Side-chain recognition of a Xenopus laevis GIY-YIG domain-containing protein by an antibody Fv

The target was a GIY-YIG domain-containing protein from Xenopus laevis: MLKCPCGLIYVGQTIRNVKTRIKEHKNDIRNFKPGAYTDTAVARHFNTAKHTHGQLKWAVLEIVQPLNRGGNFKQKMLQREANWILKLNALAPKGLNEAWSVKCFL

Starting Fv, numbered sequentially along each chain: VH: QVQLQESGPGLVKPSQTLSLTCTVSAYDNTTVHFLNWIRQHPGKGLEWIGYILDELLDQYNPSLKSRVTISRDTSKNQFSLKLSSVTAADTAVYYCARSVAPRGFDSWGQGTTLTVSS VL: DIQMTQSPSSLSASVGDRVTITCRASQNVGNDLAWYQQKPGKVPKPLIYSDGSLQSGVPSRFSGSGSGTDFTLTISSLQPEDVATYFCHQYDVLSSTFGAGTKLELK

Predicted starting complex, target first:
Amino acid sequence: MLKCPCGLIYVGQTIRNVKTRIKEHKNDIRNFKPGAYTDTAVARHFNTAKHTHGQLKWAVLEIVQPLNRGGNFKQKMLQREANWILKLNALAPKGLNEAWSVKCFL
Amino acid sequence: QVQLQESGPGLVKPSQTLSLTCTVSAYDNTTVHFLNWIRQHPGKGLEWIGYILDELLDQYNPSLKSRVTISRDTSKNQFSLKLSSVTAADTAVYYCARSVAPRGFDSWGQGTTLTVSS
Amino acid sequence: DIQMTQSPSSLSASVGDRVTITCRASQNVGNDLAWYQQKPGKVPKPLIYSDGSLQSGVPSRFSGSGSGTDFTLTISSLQPEDVATYFCHQYDVLSSTFGAGTKLELK
């Protein structure tokens, strides 16, 4: 979870080190250019609202456990992410997550 | 194993603000802890009040949201409940509890009784 | 608001009996349902969480089943120490909700 100074929330996932992923988000904010690879929902908002990358706050919501009987771990991660996006009102305009179909996970 | 303990005044007058503190020991920084308050009215069931995660995320029971604040000082292993404008209906045993998503409340404090009386 | 309807409200059974307690959610809660045991004057004790997984230290005679809206707690062979009130708990949405409880007694 990422949070901006105006209180908007972004929910994302990673299988990598969380601090590394946070540094990537801060880099996208610092080096934001419209239409470039740095033009992410979070970076665009921070630049439009004139927030600095140092004002980004974050917390881990869940450490997703592997399926005991196997199965699609990537799908489990997407389902948990979608649940958190809805639970925290992270969809635009109330949050920073862009609209995508979360109904297939509910 | 995480251990939780409630502390508070035991008795509060109507219209005052209830203030409780939960002390958390054996805190494991490798786990994501949602820190909750729950209450149980005399002879009744359980009512969830709310949670806090770090100092950034809180959620409250909609029926209490206008009167409740949960806060945490990250420099301390403590989190608190404030409930404003109390009435006799707020008389209950108050518990703090920990959850780790996607689980329910797997560690509970011993509870503290709060009585609202003139 | 998700309402949790727990039944029966009270139950009497003999040692060795199979006991079943049910909980129904007013809307789909997925697998985000837990069960607690509370003895008089004691704190609630977690029994079962999410997909029917037993909490550590809970006897194997306890089992949970169901998903979505209908959930069941089963005690395969009742023991005297199982006399308690049992609560279901949903945590799939912005707020948590508990069932009203089932008081289990010995005949």

All structures and binding changes described here were computed predictions, and none was measured.

1. The first candidate carried light-chain p.Leu94Phe, in CDR-L3, where leucine had rested against the target's helical Lys87. Predicted affinity fell relative to the starting design, which remained the reference. Phenylalanine reached target Leu88 as well as Lys87, so the added contact brought no benefit; a rigid ring may have fitted less comfortably than leucine.

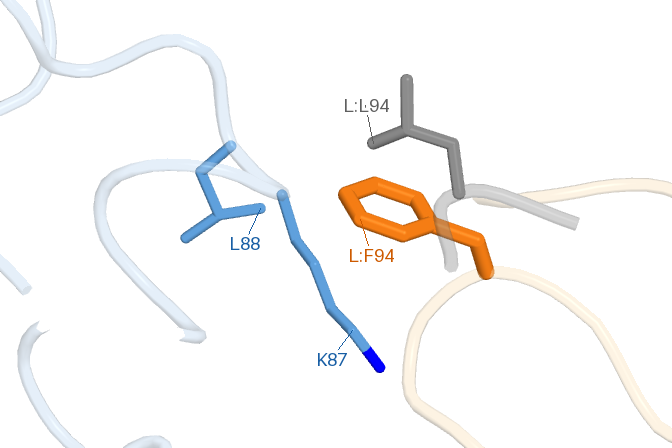
Light-chain p.Leu94Phe beside target Lys87 and Leu88, with the old side chain gray, the new one orange and target residues blue. Only one of the repeated predictions is pictured each time, with dashes for its possible hydrogen bonds; some don't hold up in repeat predictions, and the text doesn't count them.

2. Heavy-chain p.Ala101Gly removed a CDR-H3 methyl group that had packed on target loop residue Glu62. The candidate scored below the reference. Glycine only grazed target Leu61. Light-chain Asp92 and Val93 gained contacts on the target helix, but heavy-chain Phe34 left Leu61 and light-chain Tyr91 lost its backbone hydrogen bond to Lys87. Less packing and a looser loop were plausible causes.

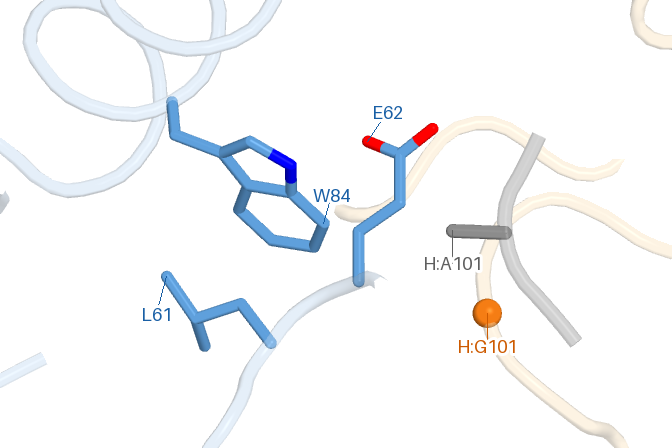
Heavy-chain p.Ala101Gly with target Leu61, Glu62 and Trp84.

3. In CDR-H2, heavy-chain p.Leu53Ile replaced a residue in light contact with target Ala59, Val60 and Leu61. Predicted affinity dropped. The pose shifted, leaving isoleucine near target Leu88, while heavy-chain Val32 and Phe34 lost packing on Val60, Leu61 and Ile63. Branching closer to the backbone may have disturbed how the Fv sat on this loop.

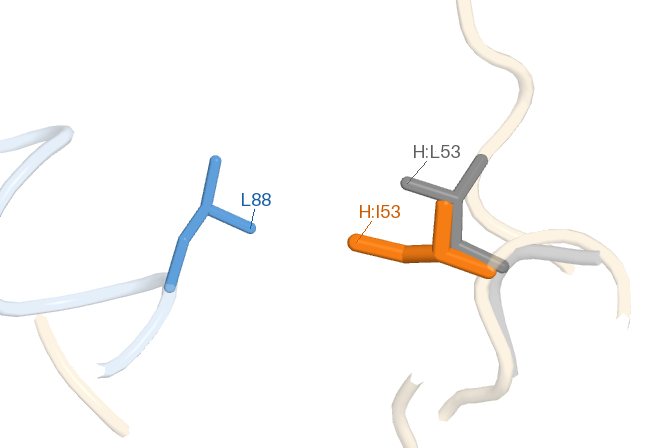
Heavy-chain p.Leu53Ile near target Leu88, with the old binder laid onto the new pose.

4. Heavy-chain p.Ala101His put a polar ring in place of the alanine lying against target Glu62. Predicted affinity held about level, and the reference was retained. Histidine kept that contact and both packed on and hydrogen-bonded to target Arg80, while heavy-chain Val32 also reached Glu62. There appeared to be room here, although burying polar groups may have cost what the new bond gained.

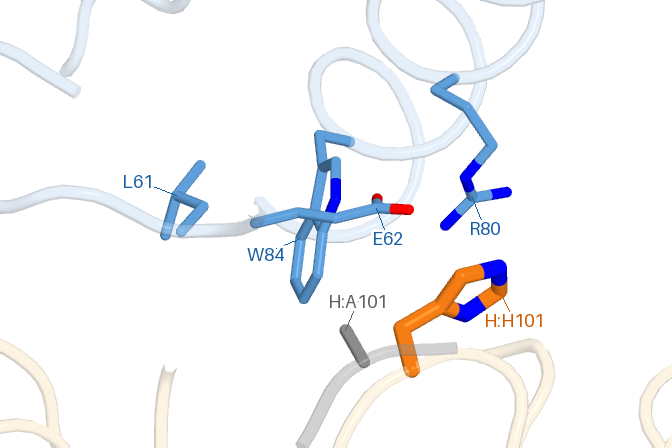
Heavy-chain p.Ala101His among target Leu61, Glu62, Arg80 and Trp84.

5. The edit heavy-chain p.Tyr51Arg exchanged a CDR-H2 aromatic residue, which just brushed target Leu88, for a flexible cation. This candidate scored below the reference. Arginine found no stable partner, and contacts elsewhere with target Leu61, Ile63 and Lys87 were lost. The ring may have supported neighbouring binder residues in a way that arginine could not.

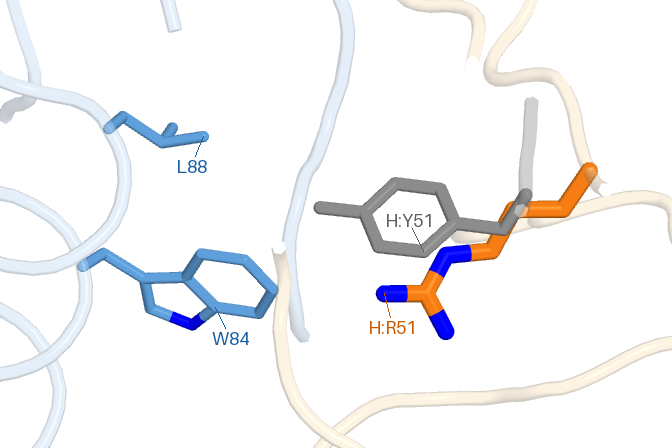
Heavy-chain p.Tyr51Arg with target Trp84 and Leu88.

6. Heavy-chain p.Leu56Tyr altered a CDR-H2 residue that packed on the target's strand residues Lys57 and Trp58 and made a backbone hydrogen bond to Lys3. The candidate scored about even with the reference and was not adopted. In a shifted pose, tyrosine only skimmed Lys3. Heavy-chain Thr30 gained a backbone bond to target Val60 and Val32 reached Met1 and Ala59, perhaps offsetting packing lost on Leu61 and Ile63.

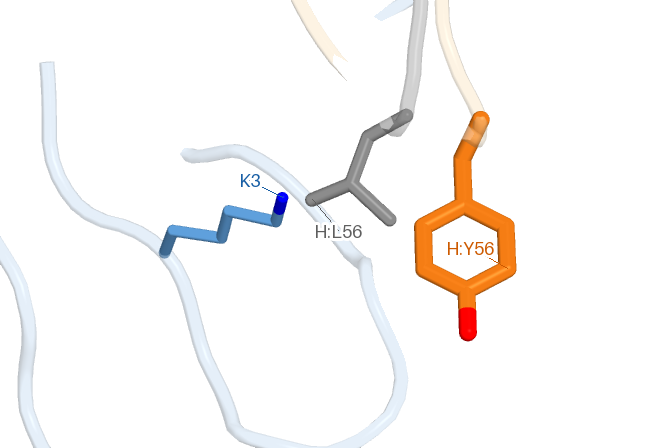
Heavy-chain p.Leu56Tyr near target Lys3, with the old binder laid onto the new pose.

7. Heavy-chain p.Val32Ile added one carbon to a CDR-H1 side chain nestled against target Val60, Leu61 and Ile63. The result was a fall in predicted affinity. Isoleucine traded Ile63 for Glu62, while heavy-chain Phe34 came off target Leu61 and Leu57 came off Met1. The extra bulk probably hindered close approach to the loop.

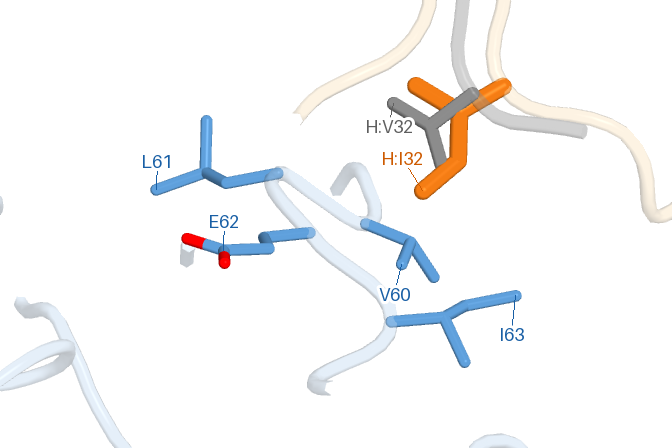
Heavy-chain p.Val32Ile against target Val60, Leu61, Glu62 and Ile63.

8. With heavy-chain p.Leu57Gly, CDR-H2 gave up a side chain that had packed on target Met1 and Leu88. Predicted affinity declined. Glycine made no lasting contact, and the pose moved. Heavy-chain Thr30 and Val32 formed backbone bonds with target Val60, but packing on Val60, Leu61 and Ile63 disappeared. Leucine had probably served as a hydrophobic anchor.

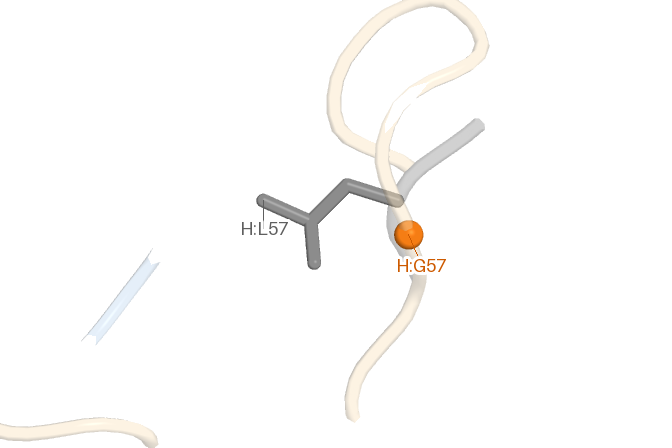
Heavy-chain p.Leu57Gly, with the old binder laid onto the new pose and no target residue close enough to draw.

9. Heavy-chain p.Tyr51Phe removed the hydroxyl from the tyrosine at the edge of target Leu88. Predicted affinity was essentially unchanged, and the reference stood. Phenylalanine had no steady target contact, and light-chain Tyr91 lost its backbone bond to target Lys87. Alongside the arginine result, this suggested that the ring mattered more than the hydroxyl.

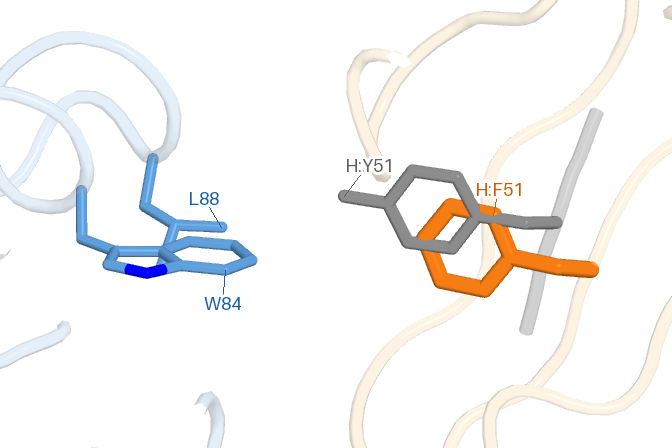
Heavy-chain p.Tyr51Phe with target Trp84 and Leu88.

10. Heavy-chain p.Leu53Asp introduced a carboxylate where leucine had lightly touched target Ala59, Val60 and Leu61. The candidate scored far below the reference. No reliable pose emerged, so its contacts could not be assigned. Shielding a charge from water beside these nonpolar residues would probably be costly; since isoleucine had also done poorly, both leucine's shape and its hydrophobicity seemed important.

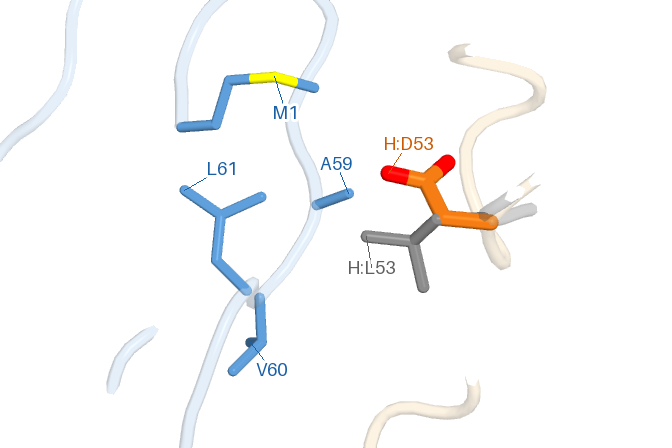
Heavy-chain p.Leu53Asp laid onto the reference pose, with target Met1, Ala59, Val60 and Leu61.

11. Light-chain p.Leu94Asp placed an acidic residue where leucine packed on target Lys87. It scored roughly level with the reference, which was kept. Aspartate made only glancing contact with Lys87 and formed no salt bridge. Leucine's packing appeared dispensable, or weak charge attraction may have made up for it.

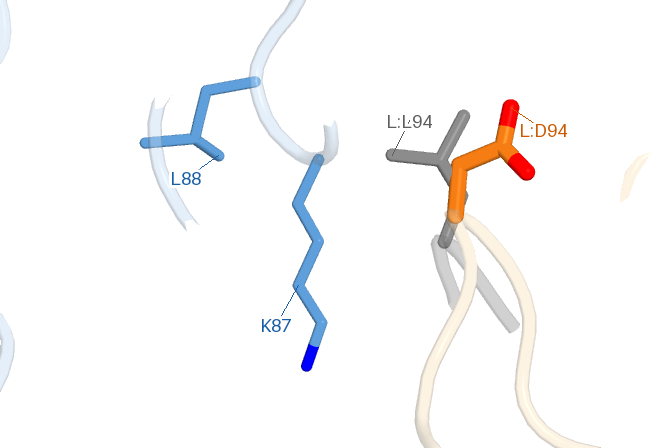
Light-chain p.Leu94Asp beside target Lys87 and Leu88.

12. Light-chain p.Asp92Lys reversed the charge of a CDR-L3 residue that had scarcely touched target Asn83. Predicted affinity rose, and this candidate became the reference. Lysine lay lightly against Asn83 and Lys87. These sparse contacts did not explain the gain, and a simple charge argument would have favored aspartate near target Lys87.

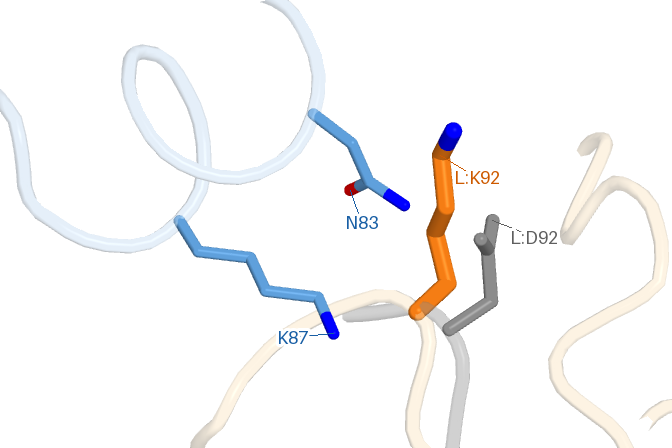
Light-chain p.Asp92Lys beside target Asn83 and Lys87.

13. On the Lys92 background, light-chain p.Leu94Trp enlarged the side chain resting on target Lys87. The candidate scored below the new reference. Tryptophan hardly engaged Lys87, and heavy-chain Leu57 lost target Met1, although contacts appeared elsewhere, including a hydrogen bond from light-chain Lys92 to target Asn83. As with phenylalanine, a large ring seemed ill suited to a position that tolerated aspartate.

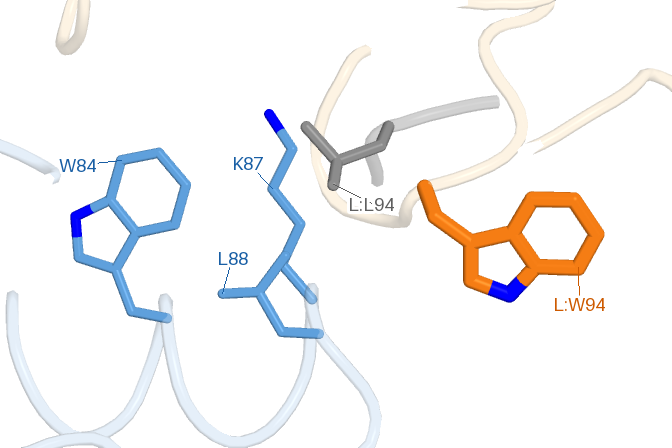
Light-chain p.Leu94Trp with target Trp84, Lys87 and Leu88.

14. Heavy-chain p.Val32Ala shortened the side chain that, in the current reference, packed on target Val60 and Leu61. Predicted affinity rose, and the edit was carried forward with light-chain Lys92. Alanine formed a backbone-to-backbone hydrogen bond with Val60, and light-chain Asp32 gained a salt bridge to target Lys87. The smaller residue probably let the backbones meet more comfortably, consistent with the penalty for isoleucine.

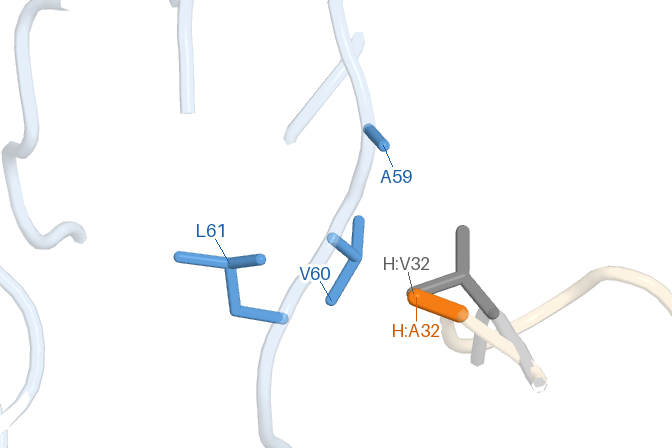
Heavy-chain p.Val32Ala against target Ala59, Val60 and Leu61.

15. Light-chain p.Lys92Pro changed a residue whose backbone, in the updated reference, hydrogen-bonded to target Lys87. Predicted affinity went down. Proline lost that bond and kept only a faint contact, although light-chain Asp32 and Val93 now packed on Lys87. Its ring may have restricted CDR-L3 to a shape less suited to the bond.

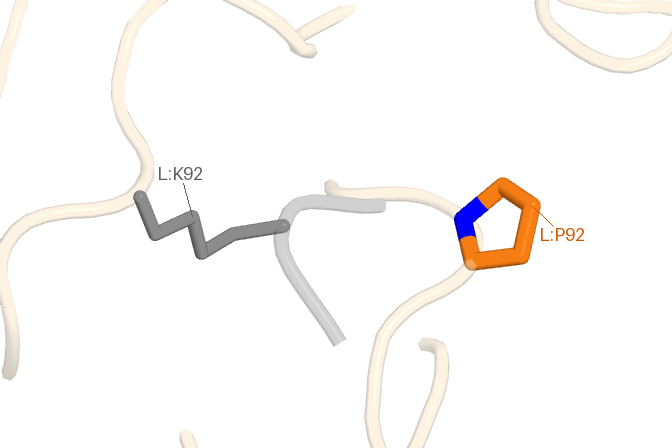
Light-chain p.Lys92Pro, with the old binder laid onto the new pose and no target residue close enough to draw.

16. Light-chain p.Tyr91Arg replaced the adjacent CDR-L3 residue, which also bonded to target Lys87 through its backbone. The candidate scored below the reference. That bond survived, and heavy-chain packing on target Val60 and Leu61 increased. However, the light-chain Asp32 salt bridge, the heavy-chain Ala32 backbone bond and heavy-chain Thr31 packing on target Ile63 were lost. Arginine may have repelled Lys87 or competed with it for Asp32.

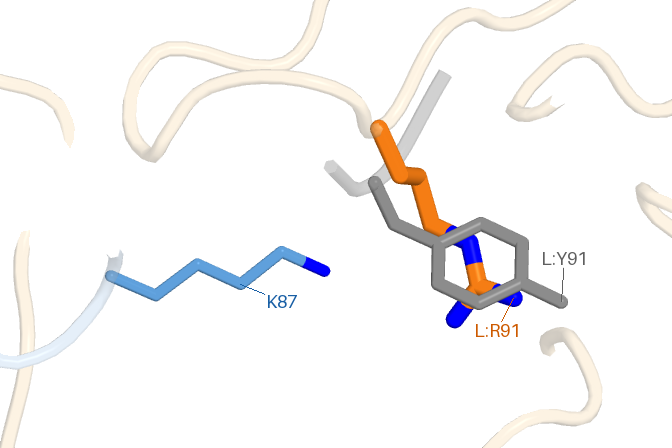
Light-chain p.Tyr91Arg beside target Lys87.

The best design overall was candidate 14, combining light-chain p.Asp92Lys with heavy-chain p.Val32Ala. Its predicted affinity was far above that of the starting design, and its interface was modelled with moderate confidence.

Final Fv: VH: QVQLQESGPGLVKPSQTLSLTCTVSAYDNTTAHFLNWIRQHPGKGLEWIGYILDELLDQYNPSLKSRVTISRDTSKNQFSLKLSSVTAADTAVYYCARSVAPRGFDSWGQGTTLTVSS VL: DIQMTQSPSSLSASVGDRVTITCRASQNVGNDLAWYQQKPGKVPKPLIYSDGSLQSGVPSRFSGSGSGTDFTLTISSLQPEDVATYFCHQYKVLSSTFGAGTKLELK

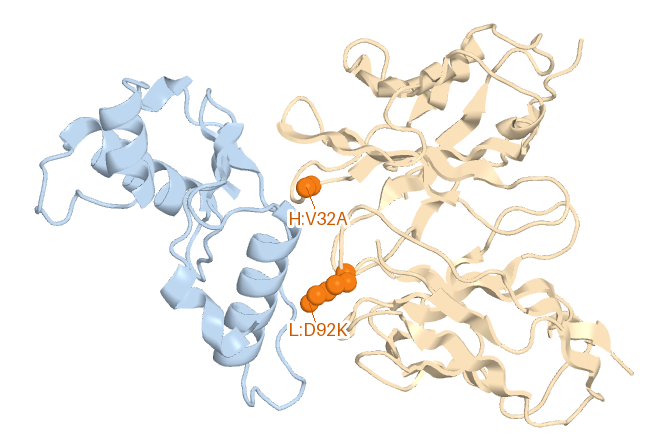
The final complex, with the target pale blue, the binder pale orange and the side chains differing from the start as orange spheres.

The predictions favored a binder that engaged three parts of this target. At the Val60–Ile63 loop, they favored a small residue at heavy-chain 32, with its backbone bonded to Val60, flanked by heavy-chain Thr31 on Ile63 and Ala101 on Glu62 and the helical Trp84. Histidine was tolerated at heavy-chain 101. On the strands, heavy-chain Leu56 met target Met1, Lys3 and Lys57, though tyrosine could substitute, and hydrophobic Leu57 covered Met1 and Ile9. Leucine at heavy-chain 53 and an aromatic ring at heavy-chain 51 were preferred despite little direct contact.

On the helix, heavy-chain Phe34 packed on target Trp84, while target Lys87 was the light chain's main partner. The favored arrangement gave it a salt bridge from Asp32, which also bonded to target Asn83, backbone bonds from Tyr91 and Lys92, and a modest side chain at 94.

The predictions disfavored aspartate most strongly at heavy-chain 53, and also isoleucine at heavy-chain 32 or 53, glycine at heavy-chain 57 or 101, and arginine at heavy-chain 51. In the light chain, they disfavored arginine at 91, proline at 92 and large aromatic rings at 94.